User: The target is small ribosomal subunit protein eS6.

Target sequence: MKIVISDPKTGKSYQIELGEAESKKLIGMKIGDKIDGNLLGLPGYELQITGGSDKDGFPMRRDVTGAGRKKVLLSGPPGFRPKKKGERRRKYVRGNQISEAIVQVNTKITKYGEKPLDEIFKPKEG

Starting minibinder: DEVKRRLRRALRRVYRNVRKVVRSGSERAKEEIRRLLIEMSSLVEELKRQGASKMLIELTEFLIEALSAGDYSENLVWIYVNGIMYLAQ

Here is the predicted structure of the unmutated complex.
Amino acid sequence: MKIVISDPKTGKSYQIELGEAESKKLIGMKIGDKIDGNLLGLPGYELQITGGSDKDGFPMRRDVTGAGRKKVLLSGPPGFRPKKKGERRRKYVRGNQISEAIVQVNTKITKYGEKPLDEIFKPKEG
Amino acid sequence: DEVKRRLRRALRRVYRNVRKVVRSGSERAKEEIRRLLIEMSSLVEELKRQGASKMLIELTEFLIEALSAGDYSENLVWIYVNGIMYLAQ
């Protein structure tokens, strides 16, 4: 499972590739839930889940309850970009709850720690 | 702060050996990581006795757990090591 962290102040994003143990800690969480940055090695940070994708590329939607894949009538993203004004289509999406089927979780920073993420993610020489 | 200094030294060795395991599958590096896990577990217990910050203890225990599970990435270990080093200065 991969976590993408978006910094709303700078527009930058960062990625963490989780092992199985850390991935299990996120199972059951939903879009809108907060993640303690300590669980990811980010002291003092707080993250909020904004979305994600399952192993087949289907996006999670906040307004779809549960962890299952479901065919729903959509008028816009995520999962459908209309080509005409008012166009709607039934598309498969993933529910709002993280499960083992989720391969990417998108988050944004809601509380900043003392050490900037640029320094944390930059490889240390020496 | 002898315990923190030993922890920082152990963390640098952990990252170096993790790179060897991920990139080449080195059995010697796996053995060194196991030795370092024992050392870090002892240092964590000493940090607890000294009343060290909860955050330092938690991050170090999370790293120990990730290394013990054996399904870690180079990226994940680097992030833990960097965060713990910051707290252990």
């Amino acid at each position: 499972m991969k976590i993408v962290i978006s910094d709303p102040k700078t527009g930058k994003s960062y990625q963490i590739e989780l092992g199985e143990a850390e991935s299990k800690k996120l199972i059951g969480m939903k879009i809108g839930d907060k993640i303690d940055g300590n669980l990811l090695g980010l002291p003092g940070y707080e993250l909020q889940i904004t979305g994600g994708s399952d192993k087949d590329g289907f996006p999670m939607r906040r307004d779809v309850t549960g962890a299952g894949r479901k065919k729903v009538l959509l008028s816009g993203p995520p999962g459908f970009r209309p080509k005409k004004k008012g166009e709607r289509r039934r598309k498969y999406v993933r529910g709002n709850q993280i499960s083992e089927a989720i391969v990417q979780v998108n988050t944004k920073i809601t509380k900043y720690g003392e050490k900037p993420l640029d320094e944390i993610f930059k490889p240390k020489e020496g | 702060d002898e315990v923190k200094r030993r922890l920082r030294r152990a963390l640098r060795r952990v990252y170096r050996n993790v790179r060897k395991v991920v990139r080449s599958g080195s059995e010697r590096a796996k053995e060194e990581i196991r030795r370092l896990l024992i050392e870090m577990s002892s240092l964590v217990e000493e940090l607890k006795r000294q009343g060290a910050s909860k955050m330092l203890i938690e991050l170090t225990e999370f790293l120990i757990e990730a290394l013990s599970a054996g399904d870690y990435s180079e990226n994940l270990v680097w992030i833990y090591v960097n965060g713990i080093m910051y707290l252990a200065q």

Model: All structures and binding outcomes here are computer predictions, not measurements.

User: What does N82S+Y86D do to the starting binder?

Model: Binder Asn82 hydrogen-bonds to target Lys115 and the backbone of Glu119 and Ile120, while binder Tyr86 bonds to target Glu114 and rests against Lys115. The predicted effect is negative, so the starting design remains the reference. The mutant has no reliable bound arrangement. Both shorter side chains may fall short of their partners, but neither replacement can be blamed individually.

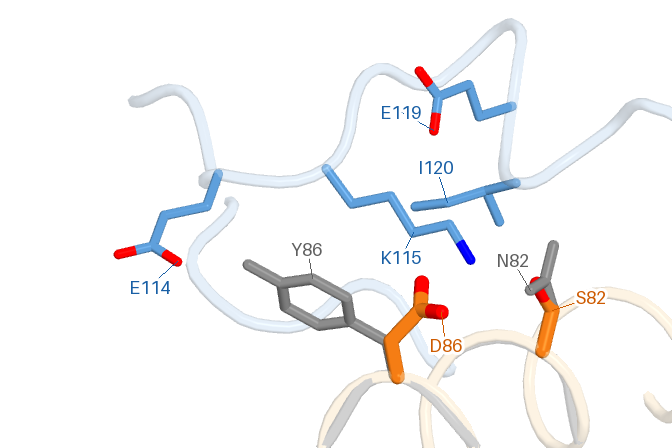
N82S+Y86D is overlaid on the reference pose near target Glu114, Lys115, Glu119 and Ile120, with old side chains gray, new ones orange and target residues blue. The close-ups each come from a single predicted structure, whose polar contacts are dashed; a bond that most other predictions lack is treated as absent in the text.

User: What about W78K?

Model: Trp78, on binder helix 4, hydrogen-bonds to the target backbone at Ile120 and Lys122 and lies against Lys124. This replacement is expected to hurt. The mutant's placement is uncertain, but lysine gives up a broad ring and may be repelled by the target's lysines.

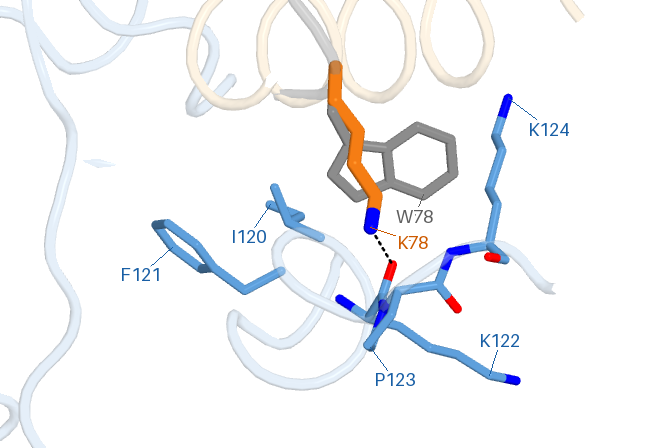
W78K is shown beside target Ile120, Lys122 and Lys124.

User: How does L59D fare?

Model: Leu59, on binder helix 3, sits against target Asn38, Gly41 and Pro43. The predicted effect is negative, and no dependable complex emerges. Aspartate probably pays a price for shedding water on a patch with no positive charge to balance it.

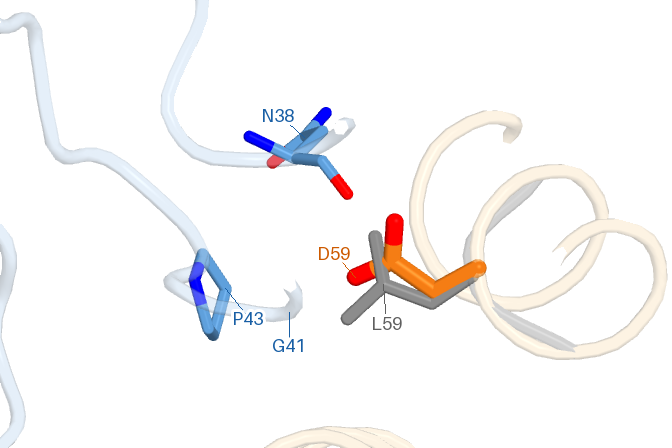
L59D is overlaid on the reference pose near target Asn38, Gly41 and Pro43.

User: And L59M?

Model: This replaces the same leucine facing target Asn38, Gly41 and Pro43. It is expected to help, and the mutant becomes the reference. Binder Met59 touches the same residues, so the contacts alone do not explain the gain. Its flexible, unbranched side chain may fit the surface more closely while remaining nonpolar.

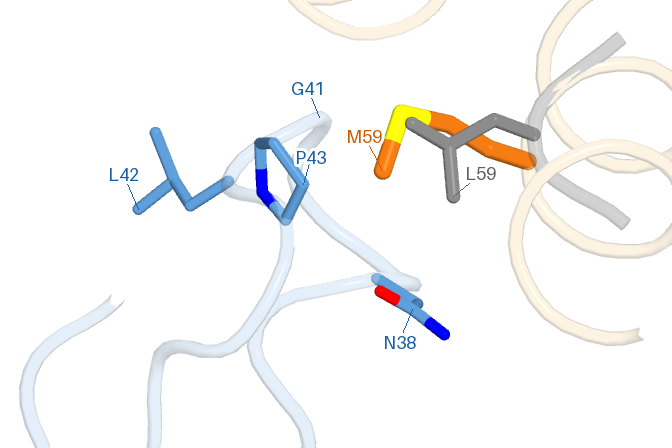
L59M appears with target Asn38, Gly41, Leu42 and Pro43.

User: With Met59 carried forward, what does S73H do?

Model: Ser73, in the binder loop before helix 4, touches target Glu17 and hydrogen-bonds to its backbone. The predicted effect is strongly negative. Histidine's contacts cannot be assigned reliably, though its ring may be too bulky where a small hydroxyl approaches the target's main chain.

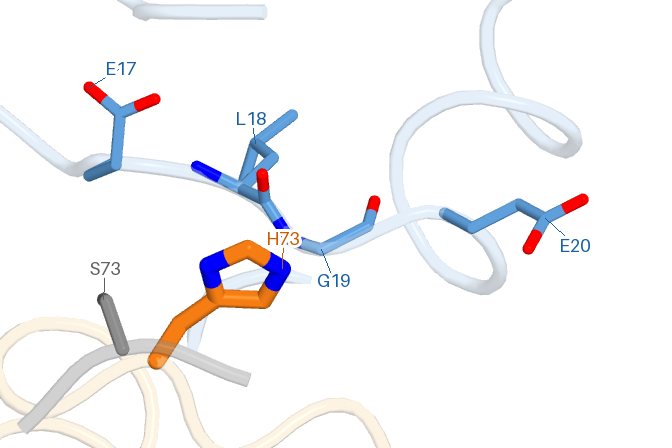
S73H is superimposed on the reference pose beside target Glu17 through Glu20.

User: What happens with N82E?

Model: In the current reference, binder Asn82 contacts target Ile120 and hydrogen-bonds to its backbone. Glutamate is expected to hurt greatly, and the binder's position becomes uncertain. Asparagine's amide can donate a hydrogen bond to a backbone carbonyl, whereas a charged carboxylate cannot, which may explain the loss.

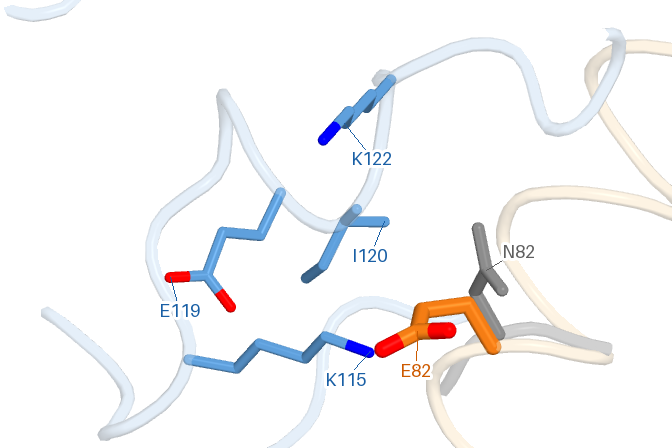
N82E is overlaid on the reference pose near target Lys115, Glu119 and Ile120.

User: What is predicted for Y86F?

Model: Binder Tyr86 still hydrogen-bonds to target Glu114 and leans on Lys115. The predicted effect is strongly negative, with no trustworthy bound structure. Only the hydroxyl is removed, suggesting that a ring of this size depends on that polar attachment.

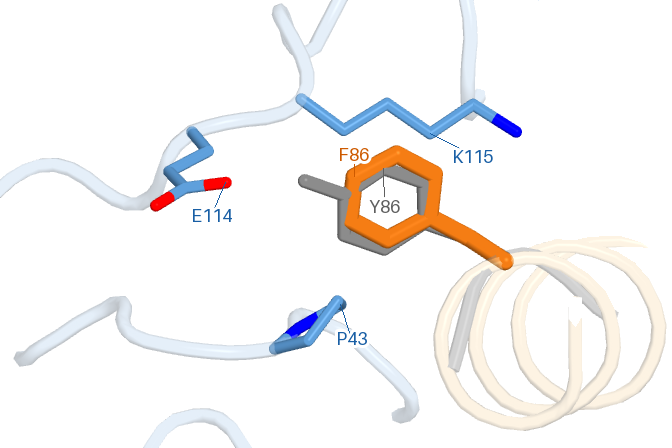
Y86F is placed on the reference pose beside target Pro43, Glu114 and Lys115.

User: How about S73R?

Model: The binder again gives up the serine bonded to the backbone of target Glu17. Arginine is expected to hurt badly, and its contacts are unresolved. Although target glutamates lie nearby, both replacements here suggest that a compact fit matters more than complementary charge.

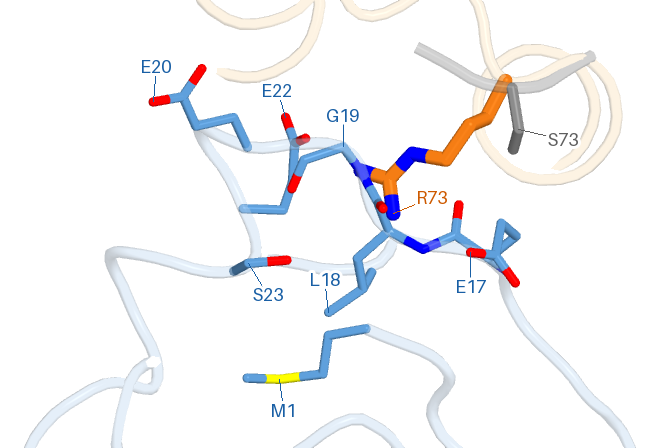
S73R is overlaid on the reference pose near target Glu17, Glu20 and Glu22.

User: What does E74K do?

Model: Glu74, at the start of binder helix 4, has no consistent contact with the target. The predicted effect is strongly negative, and the mutant cannot be placed with confidence. Direct contacts do not explain this. One possibility is that an acidic residue stabilizes the beginning of the helix, where positive charge is generally less favorable.

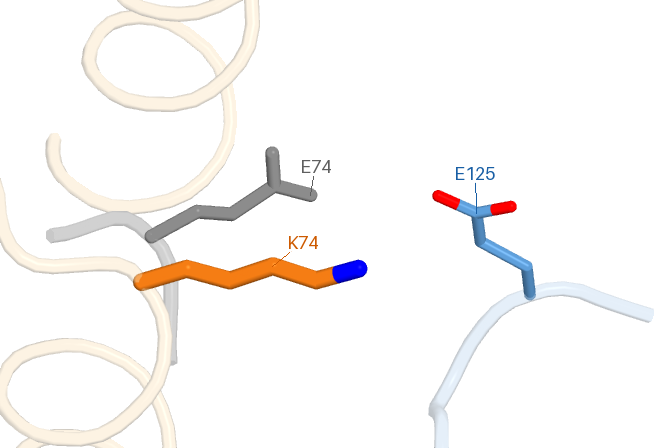
E74K is superimposed on the reference pose with target Glu125.

User: And N75M?

Model: Asn75, early in binder helix 4, hydrogen-bonds to the backbone of a target strand at Gln15 and Glu17. Methionine is expected to hurt severely. No reliable arrangement is found, plausibly because a nonpolar side chain cannot take over the amide's bonds to the strand.

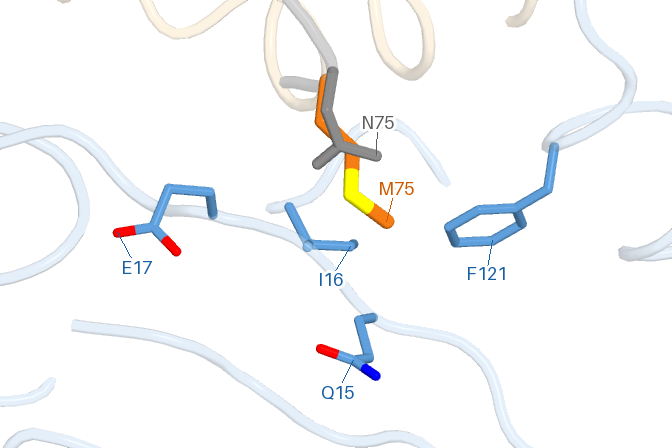
N75M is overlaid on the reference pose beside target Gln15, Ile16 and Glu17.

User: How does I79T compare with the reference?

Model: Ile79, on binder helix 4, nestles among target Ile16, Gly41, Ile120 and Phe121. Its replacement has a large negative predicted effect and leaves the docking uncertain. Threonine is smaller and more polar, so it probably underfills this hydrophobic site.

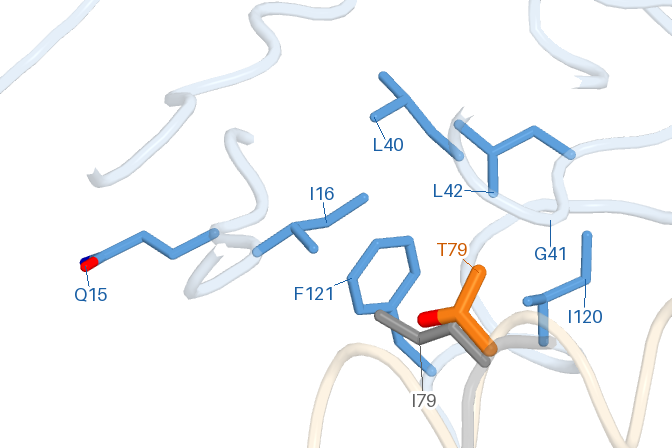
I79T is placed on the reference pose among target Ile16, Gly41, Ile120 and Phe121.

User: What about Y86R?

Model: This removes the binder tyrosine that engages target Glu114 and Lys115. It is expected to hurt greatly, and there is no dependable complex to inspect. Arginine could in principle pair with the glutamate, but it lacks an aromatic ring and may be repelled by the lysine.

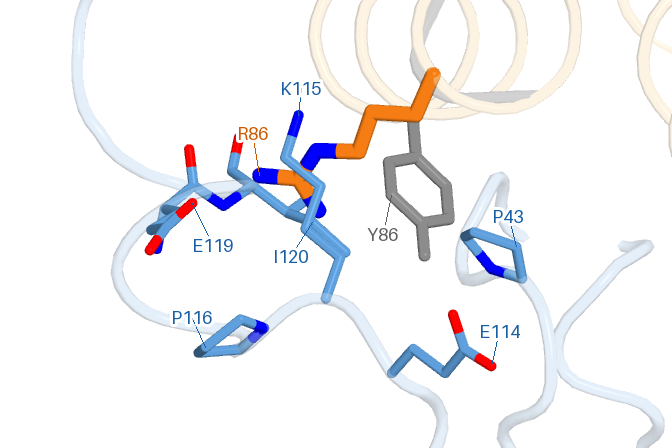
Y86R is overlaid on the reference pose near target Pro43, Glu114 and Lys115.

User: What happens with Y80F+Y86W?

Model: Binder Tyr80 hydrogen-bonds to the backbone of target Leu39 and lies against Leu39, Leu40 and Gly41. Binder Tyr86 bonds to target Glu114 and touches Lys115. The predicted effect is positive, so both replacements join Met59 in the reference.

Binder Phe80 keeps the packing without the hydrogen bond, and Trp86 covers target Pro43, Glu114 and Lys115. Elsewhere, binder Tyr15 and Ala66 gain contact with target Lys124 and Glu22, respectively, while binder Met55, Leu76 and Trp78 lose packing against target Asn38, Glu22 and Lys122. Tryptophan's larger ring may make up for the missing hydroxyl at position 86 in a way phenylalanine cannot, but neither replacement can be credited alone.

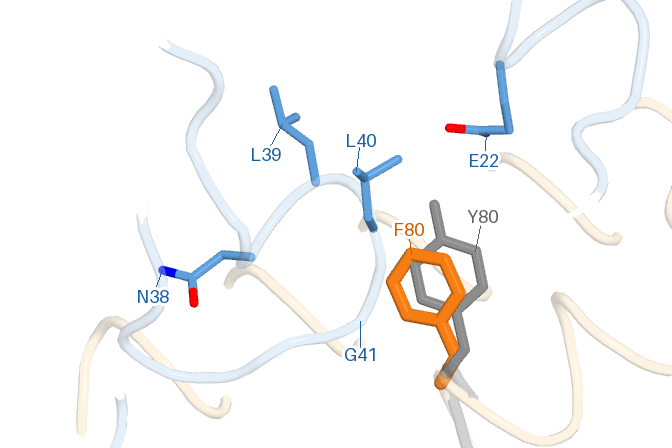
Y80F is shown with target Leu39, Leu40 and Gly41.

User: What does G83S do on that background?

Model: Gly83, on binder helix 4, only grazes target Gly41 and Pro43. Serine is expected to help, and it is carried into the reference. It hydrogen-bonds to the backbone of target Gly41 and meets Pro43, probably filling a small gap; it may also steady the helix relative to glycine. The gain comes even though binder Ala66 and Phe80 lose packing against target Glu22 and Leu39, and binder Asn82 loses a bond to target Lys115.

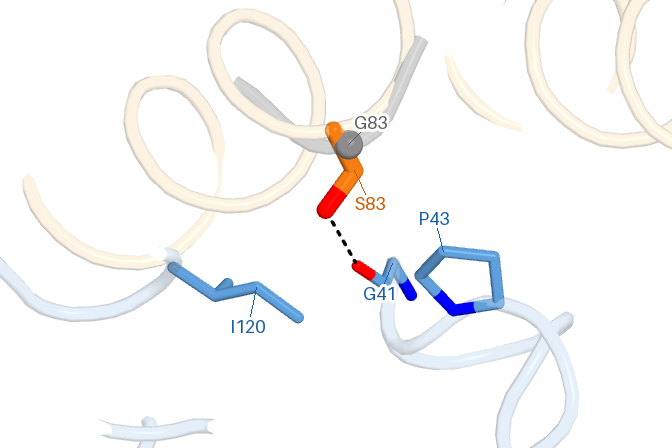
G83S appears beside target Gly41, Pro43 and Ile120.

User: How does L76F fare?

Model: Leu76, on binder helix 4, now contacts target Ile16 and Glu22. The predicted effect is roughly neutral, so the reference keeps leucine. Phenylalanine retains those partners and adds target Leu18. Binder Phe80 regains target Leu39, while binder Tyr15 loses target Lys124. The site seems to tolerate a larger hydrophobic group without rewarding it.

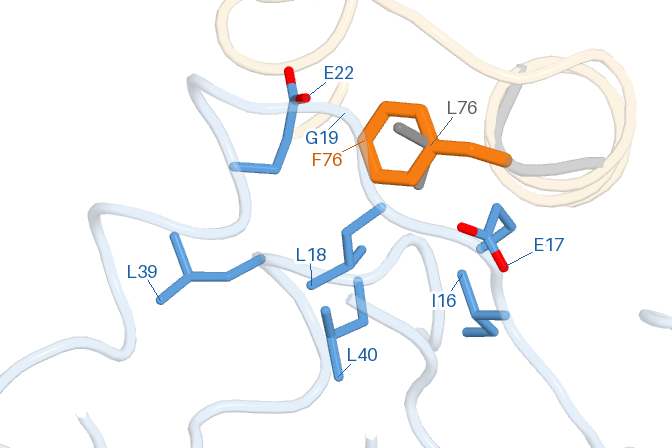
L76F is shown with target Ile16, Leu18 and Glu22.

User: And A66F?

Model: Ala66, on binder helix 3, makes only glancing contact with target Glu22. This replacement is expected to hurt. The new ring rests on that glutamate, and binder Leu76, Ile79 and Phe80 gain target Leu18, Ile120 and Leu39, respectively, but binder Leu87 loses target Pro43. A bulky nonpolar group may suit the charged neighbor poorly or shift the binder, despite the added contacts.

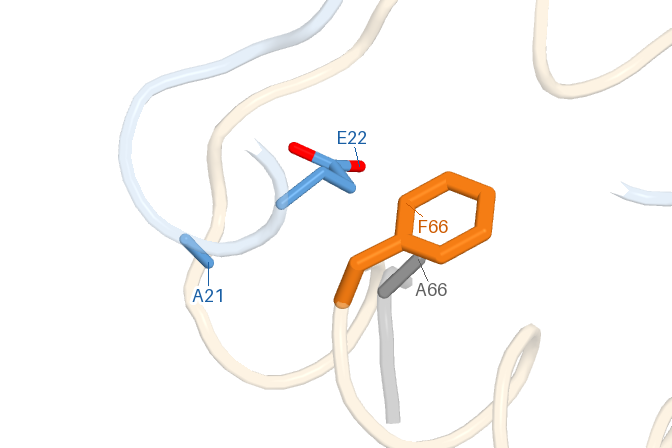
A66F appears next to target Ala21 and Glu22.

User: What is predicted for N75Q?

Model: Binder Asn75 bonds to the target backbone at Gln15 and Glu17. Essentially no change is expected, and asparagine stays in the reference. Glutamine keeps only the Gln15 bond, while binder Asp71 gains a bond between its main chain and that of target Glu20, and binder Phe80 picks up target Leu39. The contrast with methionine suggests that the amide matters more than its exact reach.

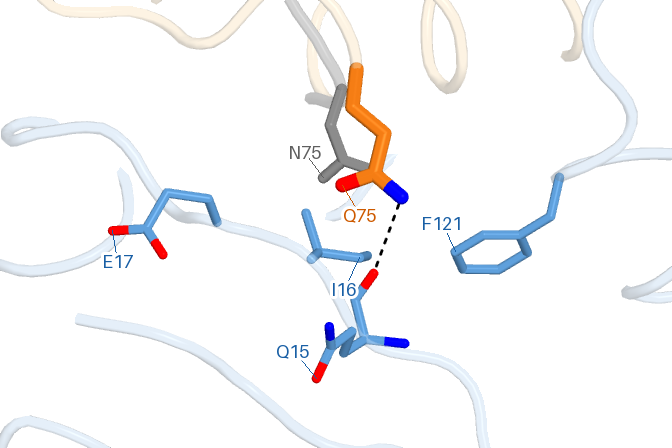
N75Q is shown beside target Gln15, Ile16 and Glu17.

User: What about N75F+F80H?

Model: Binder Asn75 holds the target backbone at Gln15 and Glu17, and binder Phe80 sits against target Leu40 and Gly41. The predicted effect is strongly negative, so the reference stands. Binder Phe75 touches target Phe121 but loses the strand bonds. Binder His80 keeps the packing and adds backbone bonds to target Leu39 and Gly41. Losing the amide is a plausible cause, given N75M, but the histidine's contribution cannot be separated.

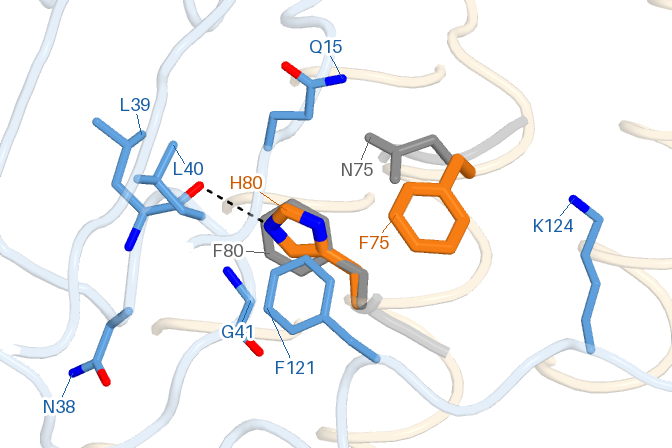
N75F+F80H is shown with target Gln15, Leu39, Leu40, Gly41 and Phe121.

User: Which design comes out best overall, and what does this target want from a binder?

Model: The best carries L59M+Y80F+G83S+Y86W. Its predicted effect relative to the start is strongly positive, and its interface is modelled with confidence.

Final sequence: DEVKRRLRRALRRVYRNVRKVVRSGSERAKEEIRRLLIEMSSLVEELKRQGASKMLIEMTEFLIEALSAGDYSENLVWIFVNSIMWLAQ

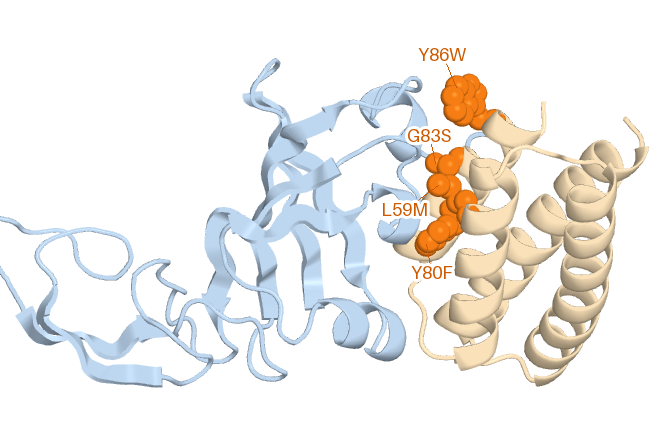
The whole final complex shows the target in pale blue and the binder in pale orange, with side chains that differ from the start as orange spheres.

The predictions favor a nonpolar center built from binder helices 3 and 4. Binder Ile79 meets target Ile16 and Phe121, with leucine or phenylalanine tolerated nearby at binder position 76. The target stretch from Asn38 to Pro43 is covered by a flexible methionine at binder position 59, aromatic rings at 62 and 80, and a small hydrogen-bonding serine at 83. Position 86 suits tyrosine, or tryptophan in combination with Phe80, against target Glu114 and Lys115.

Around that center, they favor side chains that bond to the target backbone: a small serine at binder position 73, an amide at 75, tryptophan at 78 and asparagine at 82. Binder Glu65 retains a salt bridge to target Lys25, though no mutant tests its value.

On the binder, the predictions argue against charge at 59, 78, 82 or 86, bulk at 66 or 73, a smaller polar residue at 79, a nonpolar one at 75, and phenylalanine at 86. They also favor glutamate over lysine at 74, even though that glutamate has no steady partner on the target.